# Substitutions in an antibody Fv against an antibiotic biosynthesis monooxygenase

A glutamate on a helix, with polar and nonpolar antibody side chains gathered around it, marked the site on this antibiotic biosynthesis monooxygenase from Pseudomonadota. All structures and binding outcomes here came from computation, and none was measured.

Target sequence: MIAVIATITLREHSRDAFLQRMKQLVPLVLEEEGCIEYGPYIDIDAPAGKFDQDANSVIMIERWESEAHLQAHSVAAHMQAYRQDVACWVVSVSLRVLEQA

Starting Fv: VH: QVQLVQSGAEVKKPGSSVKVSCKASGGTLSRYPVSWVRQAPGQGLEWMGWILPVYDFENYAQKFQGRVIITADESSNTAYMELNSLKSEDTAVYYCAKGNYNDYSSSSSSSSRRTYIWGQGTMVTVSS VL: DIVLTQTPLSLPVSLGDQASISCRSSQSAELSDGVNYLHWYLQKPGQSPKLLIYKASNRASGVPDRFSGSGSGTDFTLKISRVEAEDLGVYFCSQLLEDYQITFGAGTKLELK

Predicted starting complex, target first:
């Protein structure tokens, strides 16, 4: 079992459109073999300076049964279609693949 | 075991609305979609839409677009389906259904741990 | 519009018979991940549907091994090797589409001769 944190940095004013596209993707990913958790998160409202915040980011929190399942996910055609559709909004993606400590 | 318990039967007049509830017990509403499906008397199953409660994502069948509103309340562990502008042909049993994932230990097969569960159904009768 | 065509619509059997139910889709059930998102349900009178087979061939938890599913693409089959009284009811296939829309077949009623 592995955890994944993907930090997606978006162009200004793109986050709502990006999240709208995620509504179509997330349920398909949840049906994939070995997918335990998959979904987007944004920073909570909080007083200025209390927590780090970035209005142009989305964090994916994921759990997969194995690296093999994660690899199959990465090449699935619905992931390729998603990447094509969101490319105009995405500046960068930082990916961390984690094991339980 | 997670179970889905729906609200009781309702009798409605044409032009009114109905709101059916679907409460999860034995667990929380999952990260999996909750679907609403109806069955008119003597007829087959008709999918209406789904909600992914943790993210408040929803989608509707084209036939019901504009008439159905699917929501969820995580604090009460309940999903809802509201159908507006009722007609006699909306007389049906309404079901909620969802996937469930209850064990992901070191087993290499995830398929034996997945299940799909249905509520008991809610009869909605639309008559003058 | 995606249509699932089930045949036969009614299947009279004797207990102990083999039974075979067909589901044919107007659009391939194989999504872009290579998986066939076609499921089979049994609905007994007065009950909600229960999942039997998911993703074409996988038995749901607690389903006896006399039930088997097969097929790919547009043509799928549910088989019951020896029909028991508890197997009587209406069988539905369902298909998940790429846009996460869901459709159902019209049903096949398995009933005693």
């Amino acid at each position: 079992m592995i955890a994944v944190i993907a930090t997606i940095t978006l162009r200004e004013h793109s986050r709502d459109a990006f999240l709208q596209r995620m509504k179509q993707l997330v349920p398909l990913v949840l049906e994939e073999e070995g997918c335990i958790e998959y979904g987007p998160y944004i920073d909570i409202d909080a007083p200025a300076g209390k927590f780090d915040q970035d209005a142009n980011s989305v964090i994916m929190i994921e759990r997969w049964e194995s690296e093999a399942h994660l690899q199959a996910h990465s090449v699935a055609a619905h992931m390729q279609a998603y990447r094509q559709d969101v490319a105009c909004w995405v500046v960068s993606v930082s990916l961390r693949v984690l094991e339980q400590a | 075991q997670v179970q889905l318990v729906q609200s009781g039967a309702e009798v409605k007049k044409p032009g009114s609305s109905v709101k059916v509830s679907c409460k999860a017990s034995g667990g929380t509403l999952s990260r999996y979609p909750v679907s609403w499906v109806r069955q008119a008397p003597g007829q087959g199953l008709e999918w209406m839409g789904w909600i992914l409660p943790v993210y408040d994502f929803e989608n509707y069948a084209q036939k019901f677009q504009g008439r159905v509103i699917i929501t969820a309340d995580e604090s009460s562990n309940t999903a809802y389906m509201e159908l507006n502008s009722l007609k006699s042909e909306d007389t049906a049993v309404y079901y909620c259904a969802k996937g469930n994932y209850n064990d992901y230990s070191s087993s290499s097969s995830s398929s034996s741990r997945r299940t799909y569960i249905w509520g008991q159904g809610t009869m909605v009768t639309v008559s003058s | 519009d995606i249509v699932l065509t089930q045949t036969p619509l009614s299947l009279p059997v004797s207990l102990g018979d083999q039974a075979s139910i067909s589901c044919r889709s107007s659009q391939s059930a194989e999504l872009s991940d290579g998986v066939n998102y076609l499921h089979w349900y049994l609905q007994k009178p007065g009950q909600s549907p229960k999942l039997l087979i998911y993703k074409a061939s996988n038995r749901a938890s607690g389903v006896p091994d006399r039930f088997s599913g097969s097929g790919s693409g547009t043509d799928f089959t549910l088989k019951i090797s020896r029909v028991e009284a508890e197997d009587l009811g209406v069988y539905f296939c369902s298909q998940l589409l790429e846009d996460y829309q869901i459709t159902f077949g019209a049903g096949t009623k398995l009933e005693l001769k």

H: and L: mark the antibody's heavy and light chains, and residues without a prefix belong to the target. Numbering runs sequentially along each chain. That glutamate was Glu31, and the site extended from its helix across a loop to neighboring strands. Each variant was built on and compared with the reference, the best design up to that point.

## 1. L:E98P

L:Glu98, in CDR-L3, only grazed Leu28 and His78. Predicted affinity for the L:E98P variant stayed about the same, and the reference stood. Proline still brushed Leu28, while some heavy-chain contacts rearranged. This position probably lay too far toward the rim for its charge to matter much.

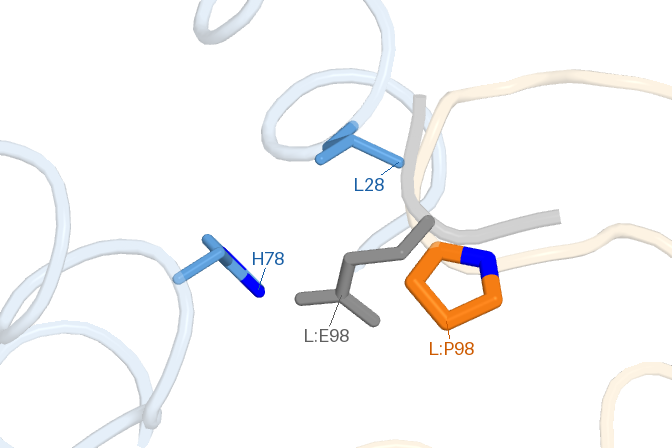
L:E98P is shown beside Leu28 and His78, with the old side chain gray, the new one orange and target residues blue. Dashes in these pictures mark polar contacts in a single prediction; the discussion ignores those that don't recur across predictions.

## 2. H:F57W and L:L31F

H:Phe57, in CDR-H2, rested against Met22, Lys23, Val26 and Pro40, while L:Leu31, in CDR-L1, scarcely reached Leu28. The binder bearing both substitutions outperformed the reference in the prediction and replaced it.

Tryptophan lay against Met22, Lys23 and Val26, phenylalanine remained marginal at Leu28, and H:Tyr55 gained a hydrogen bond to the Pro40 backbone. The broader indole may have covered this largely nonpolar patch better, although the paired change could not assign credit.

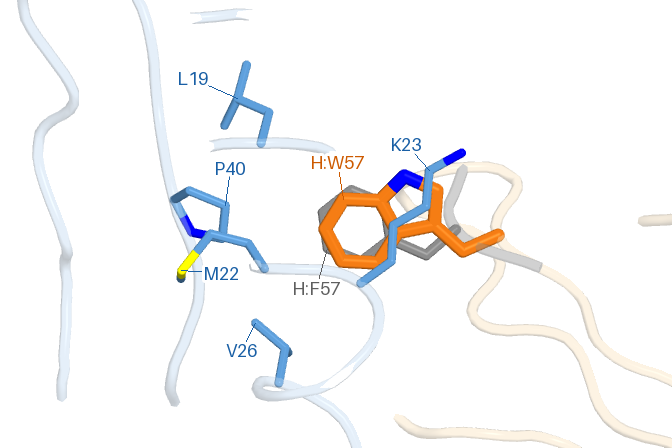
H:F57W is shown with Leu19, Met22, Lys23, Val26 and Pro40.

## 3. L:Y37K

L:Tyr37, in CDR-L1, made glancing contact with Glu31 and His78. The computed call for L:Y37K was that binding was probably down, and it was dropped. Lysine formed no salt bridge with Glu31, and L:Tyr100 stopped packing against that glutamate. The original ring may have helped position its neighbor.

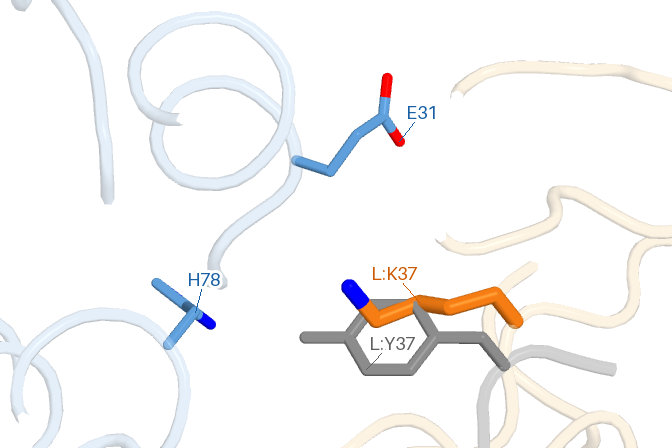
L:Y37K is shown with Glu31 and His78.

## 4. H:Y55K and L:L97K

H:Tyr55, in CDR-H2, covered Gly39 and Pro40 and hydrogen-bonded to the Pro40 backbone. L:Leu97, in CDR-L3, skimmed Leu28. Together the substitutions greatly weakened the predicted interaction and were discarded.

The complex could not be modelled reliably. Losing a flat ring over a glycine and proline surface was a plausible cause, but either lysine could have been responsible.

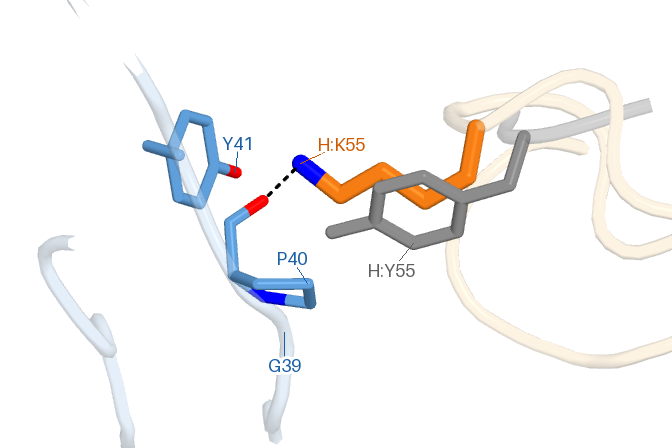
H:Y55K is shown with Gly39, Pro40 and Tyr41.

## 5. H:Y32V and L:K55R

H:Tyr32, in CDR-H1, leaned on Leu30 and hydrogen-bonded to its backbone. L:Lys55, in CDR-L2, bonded to the Glu31 backbone and formed a salt bridge with Glu33. With both replaced, recognition of the target was predicted to deteriorate, so the reference was kept.

Valine made no lasting contact, and arginine merely lay against Glu33. Both positions had lost polar interactions, and either loss might explain the decline.

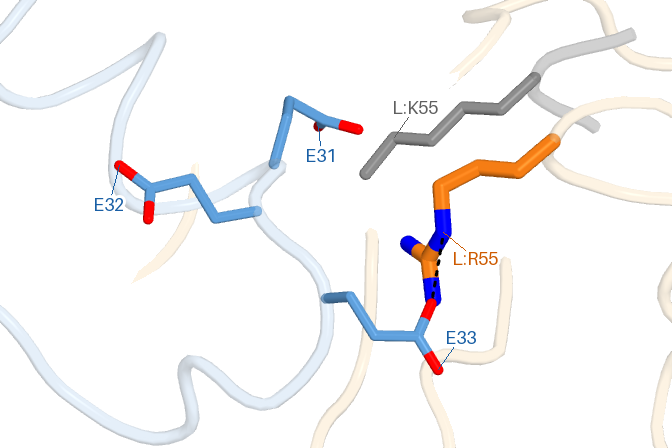
L:K55R is shown with Glu31, Glu32 and Glu33.

## 6. H:P33G

H:Pro33, in CDR-H1, sat against Pro27 on the helix. Predicted affinity for the H:P33G variant went down, and proline was retained. No dependable binding geometry emerged. Glycine removed the nonpolar ring and may also have loosened the loop.

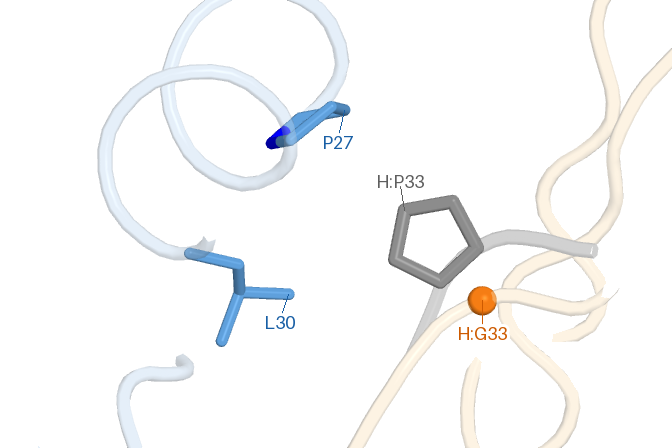
H:P33G is shown with Pro27 and Leu30.

## 7. H:Y32L

H:Tyr32 offered Leu30 both ring packing and a backbone hydrogen bond. The modelled binder bearing H:Y32L underperformed the reference and was set aside. Leucine held no stable contact, the binder shifted, and H:Arg114 lost its packing on Glu31. Hydrophobicity alone seemed insufficient here.

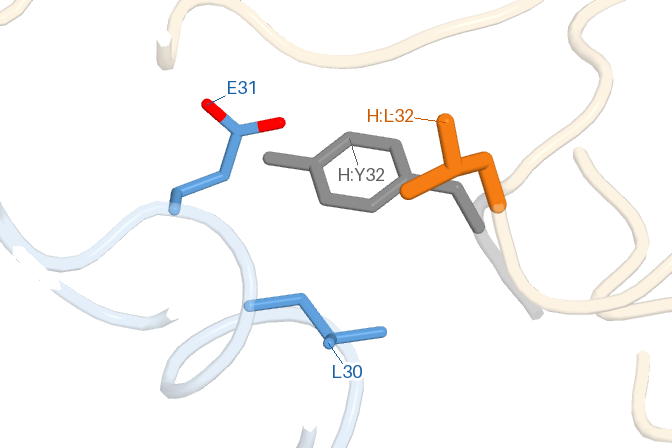
H:Y32L is shown with Leu30 and Glu31.

## 8. H:Y32A

The same tyrosine, with its contacts to Leu30, was next cut back to alanine. The computed call for H:Y32A was that binding was down, leaving the reference unchanged. The binder's placement became uncertain. Like valine and leucine, alanine presumably lacked the reach and the side-chain donor needed to engage the target backbone.

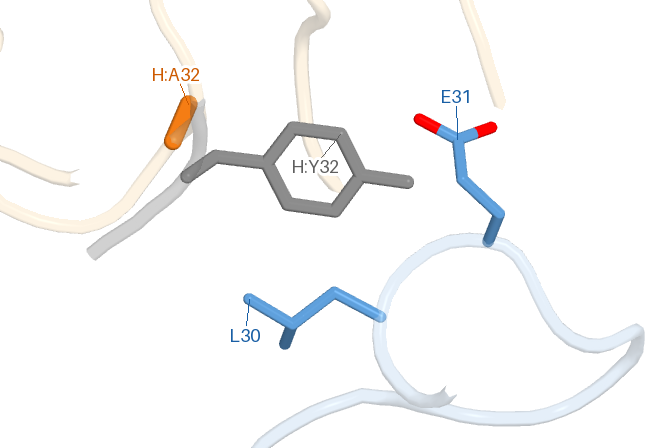
H:Y32A is shown with Leu30 and Glu31.

## 9. H:R113L

H:Arg113, in CDR-H3, lay against Glu65 and formed a salt bridge with it. H:R113L left the predicted interaction essentially alone and was not adopted. Leucine had no persistent target contact, so the bridge apparently contributed little, perhaps because water competed for both charges.

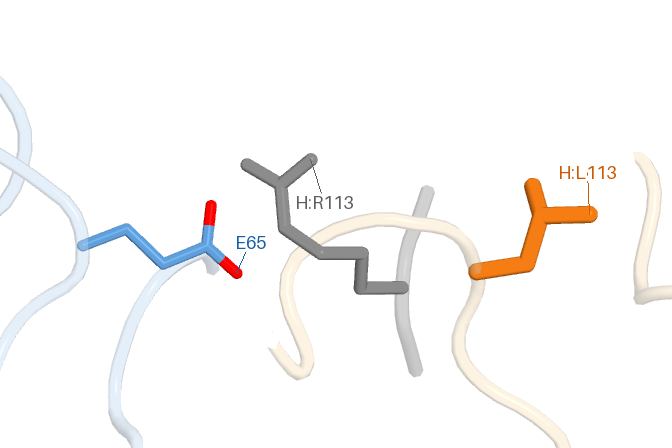
H:R113L is shown with Glu65.

## 10. H:Y32R

H:Tyr32 still packed against Leu30 and bonded to its backbone. With H:Y32R made, recognition of the target was predicted to improve greatly, and this variant became the reference.

Arginine hydrogen-bonded to the backbones of Leu30, Cys35 and Ile36, while H:Arg114 gained a bond to the Glu31 backbone. The long side chain and its guanidinium group probably suited the carbonyl oxygens exposed between helix and strand. Tyrosine's hydroxyl could satisfy them only partly, and the aliphatic side chains not at all.

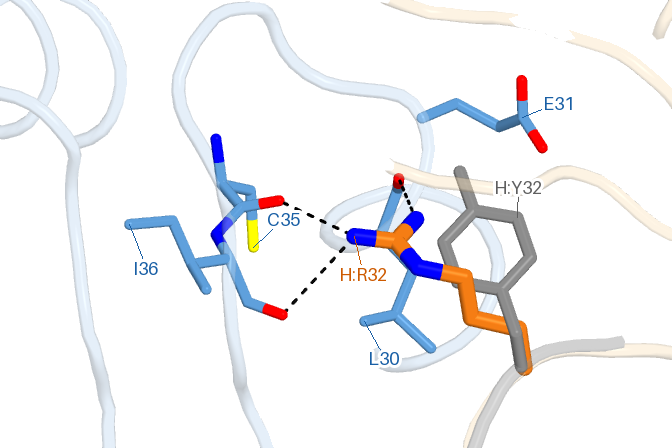
H:Y32R is shown with Leu30, Glu31, Cys35 and Ile36.

## 11. H:W57F

In the current reference, H:Trp57 spanned Met22, Lys23, Val26 and Pro40. Predicted affinity for the H:W57F reversion fell sharply, so tryptophan stayed.

Phenylalanine kept the helix contacts but missed Pro40. The backbone bonds from H:Tyr55 to Pro40 and H:Arg114 to Glu31 disappeared, and a new salt bridge between H:Glu58 and Lys23 did not compensate. This single change suggested that the larger ring mattered, and that it had contributed to the gain in variant 2.

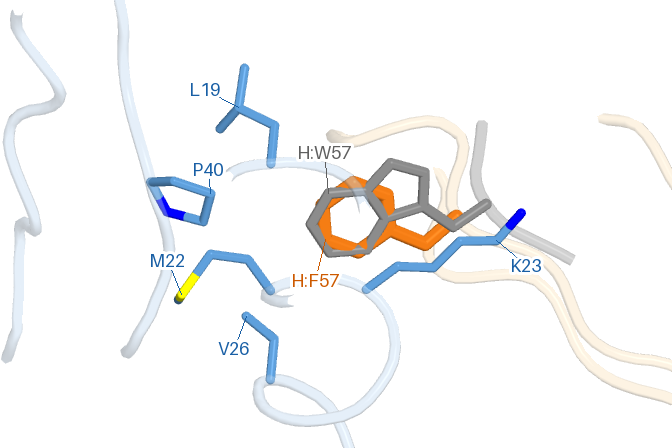
H:W57F is shown with Leu19, Met22, Lys23, Val26 and Pro40.

## 12. L:Y100V

L:Tyr100, in CDR-L3, nestled against Pro27, Leu28 and Glu31 and hydrogen-bonded to Glu31. The binder bearing L:Y100V fell far short of the reference in the prediction and was dropped.

Valine still met Pro27 and Leu28 but lost Glu31, and contacts elsewhere with Lys23, Glu33 and Ala77 lapsed. Tyrosine probably fitted because its ring covered the helix while its hydroxyl reached the carboxylate.

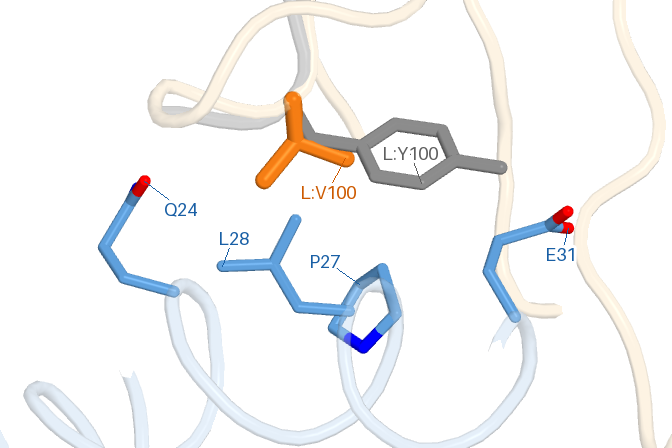
L:Y100V is shown with Gln24, Pro27, Leu28 and Glu31.

## 13. H:R32Y and L:E98Q

H:Arg32 bonded to the backbones of Leu30, Cys35 and Ile36, whereas L:Glu98 only brushed Leu28. The computed call for the pair was that binding was down, and neither substitution was kept.

Tyrosine bonded to Cys35 and Ile36 but only packed against Leu30, and H:Arg114 lost its bond to the Glu31 backbone. Glutamine remained peripheral. Given variants 1 and 10, losing the arginine was the likelier cause.

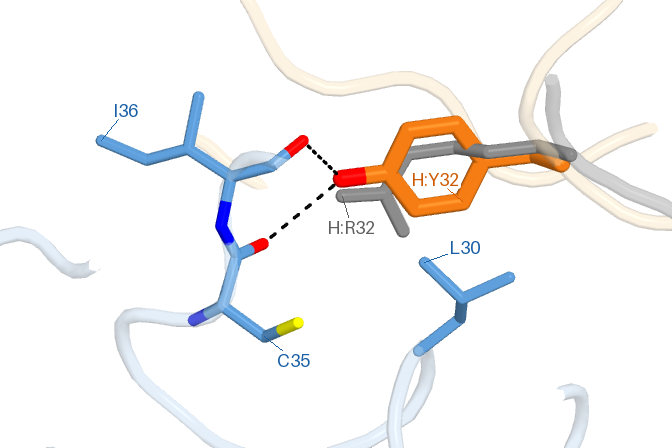
H:R32Y is shown with Leu30, Cys35 and Ile36.

## 14. H:S111N

H:Ser111, in CDR-H3, had no consistent contact with the target. H:S111N left the predicted interaction about where it was, and serine remained. Asparagine found no partner either, so this polar exchange probably took place outside the working interface.

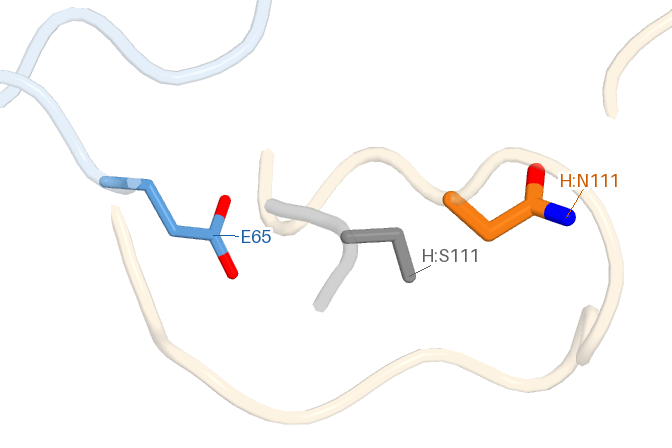
H:S111N is shown with Glu65.

## 15. H:R114L

H:Arg114, in CDR-H3, hydrogen-bonded to the backbones of Leu30, Glu31 and Glu32, and met the Glu31 side chain through packing and a salt bridge. With H:R114L made, recognition of the target was predicted to improve, and the substitution was carried forward.

Leucine kept only the packing on Glu31, which H:Tyr116 and L:Leu96 now joined. A compact side chain may have let these neighbors close in, though the contacts did not fully explain why shedding the polar bonds helped.

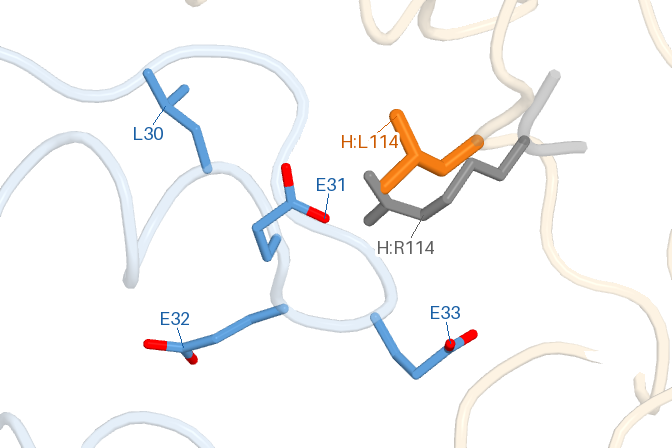
H:R114L is shown with Leu30, Glu31, Glu32 and Glu33.

## The final design

The best design overall carried H:Y32R, H:F57W, H:R114L and L:L31F. It had a confidently modelled interface and was predicted to bind far better than the starting Fv.

Final Fv: VH: QVQLVQSGAEVKKPGSSVKVSCKASGGTLSRRPVSWVRQAPGQGLEWMGWILPVYDWENYAQKFQGRVIITADESSNTAYMELNSLKSEDTAVYYCAKGNYNDYSSSSSSSSRLTYIWGQGTMVTVSS VL: DIVLTQTPLSLPVSLGDQASISCRSSQSAEFSDGVNYLHWYLQKPGQSPKLLIYKASNRASGVPDRFSGSGSGTDFTLKISRVEAEDLGVYFCSQLLEDYQITFGAGTKLELK

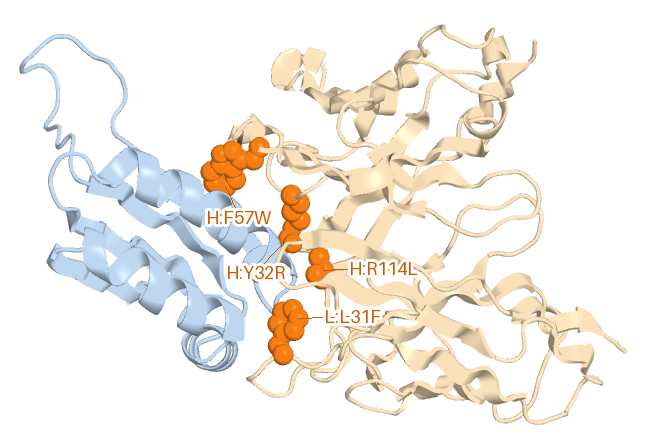
The whole final complex is shown with the target pale blue, the binder pale orange and side chains that differ from the start as orange spheres.

## What the target wants

The predictions favored arginine at H:32, donating hydrogen bonds to the backbone of Leu30, Cys35 and Ile36. They favored tryptophan at H:57 across Met22, Lys23, Val26 and Pro40, and proline at H:33 against Pro27. Around Glu31, they preferred tyrosine at L:100 for both packing and hydrogen bonding, leucine at H:114, and probably tyrosine at L:37. H:Tyr55 and L:Lys55 looked worth keeping, although each was changed only as part of a pair.

The changes tried at L:98, H:111 and H:113 made little predicted difference on their own. The predictions argued against aliphatic side chains at H:32, glycine at H:33 and smaller side chains at H:57 or L:100. Despite the site's glutamates, they did not reward positive charge in general, and favored it most clearly where it met exposed target backbone.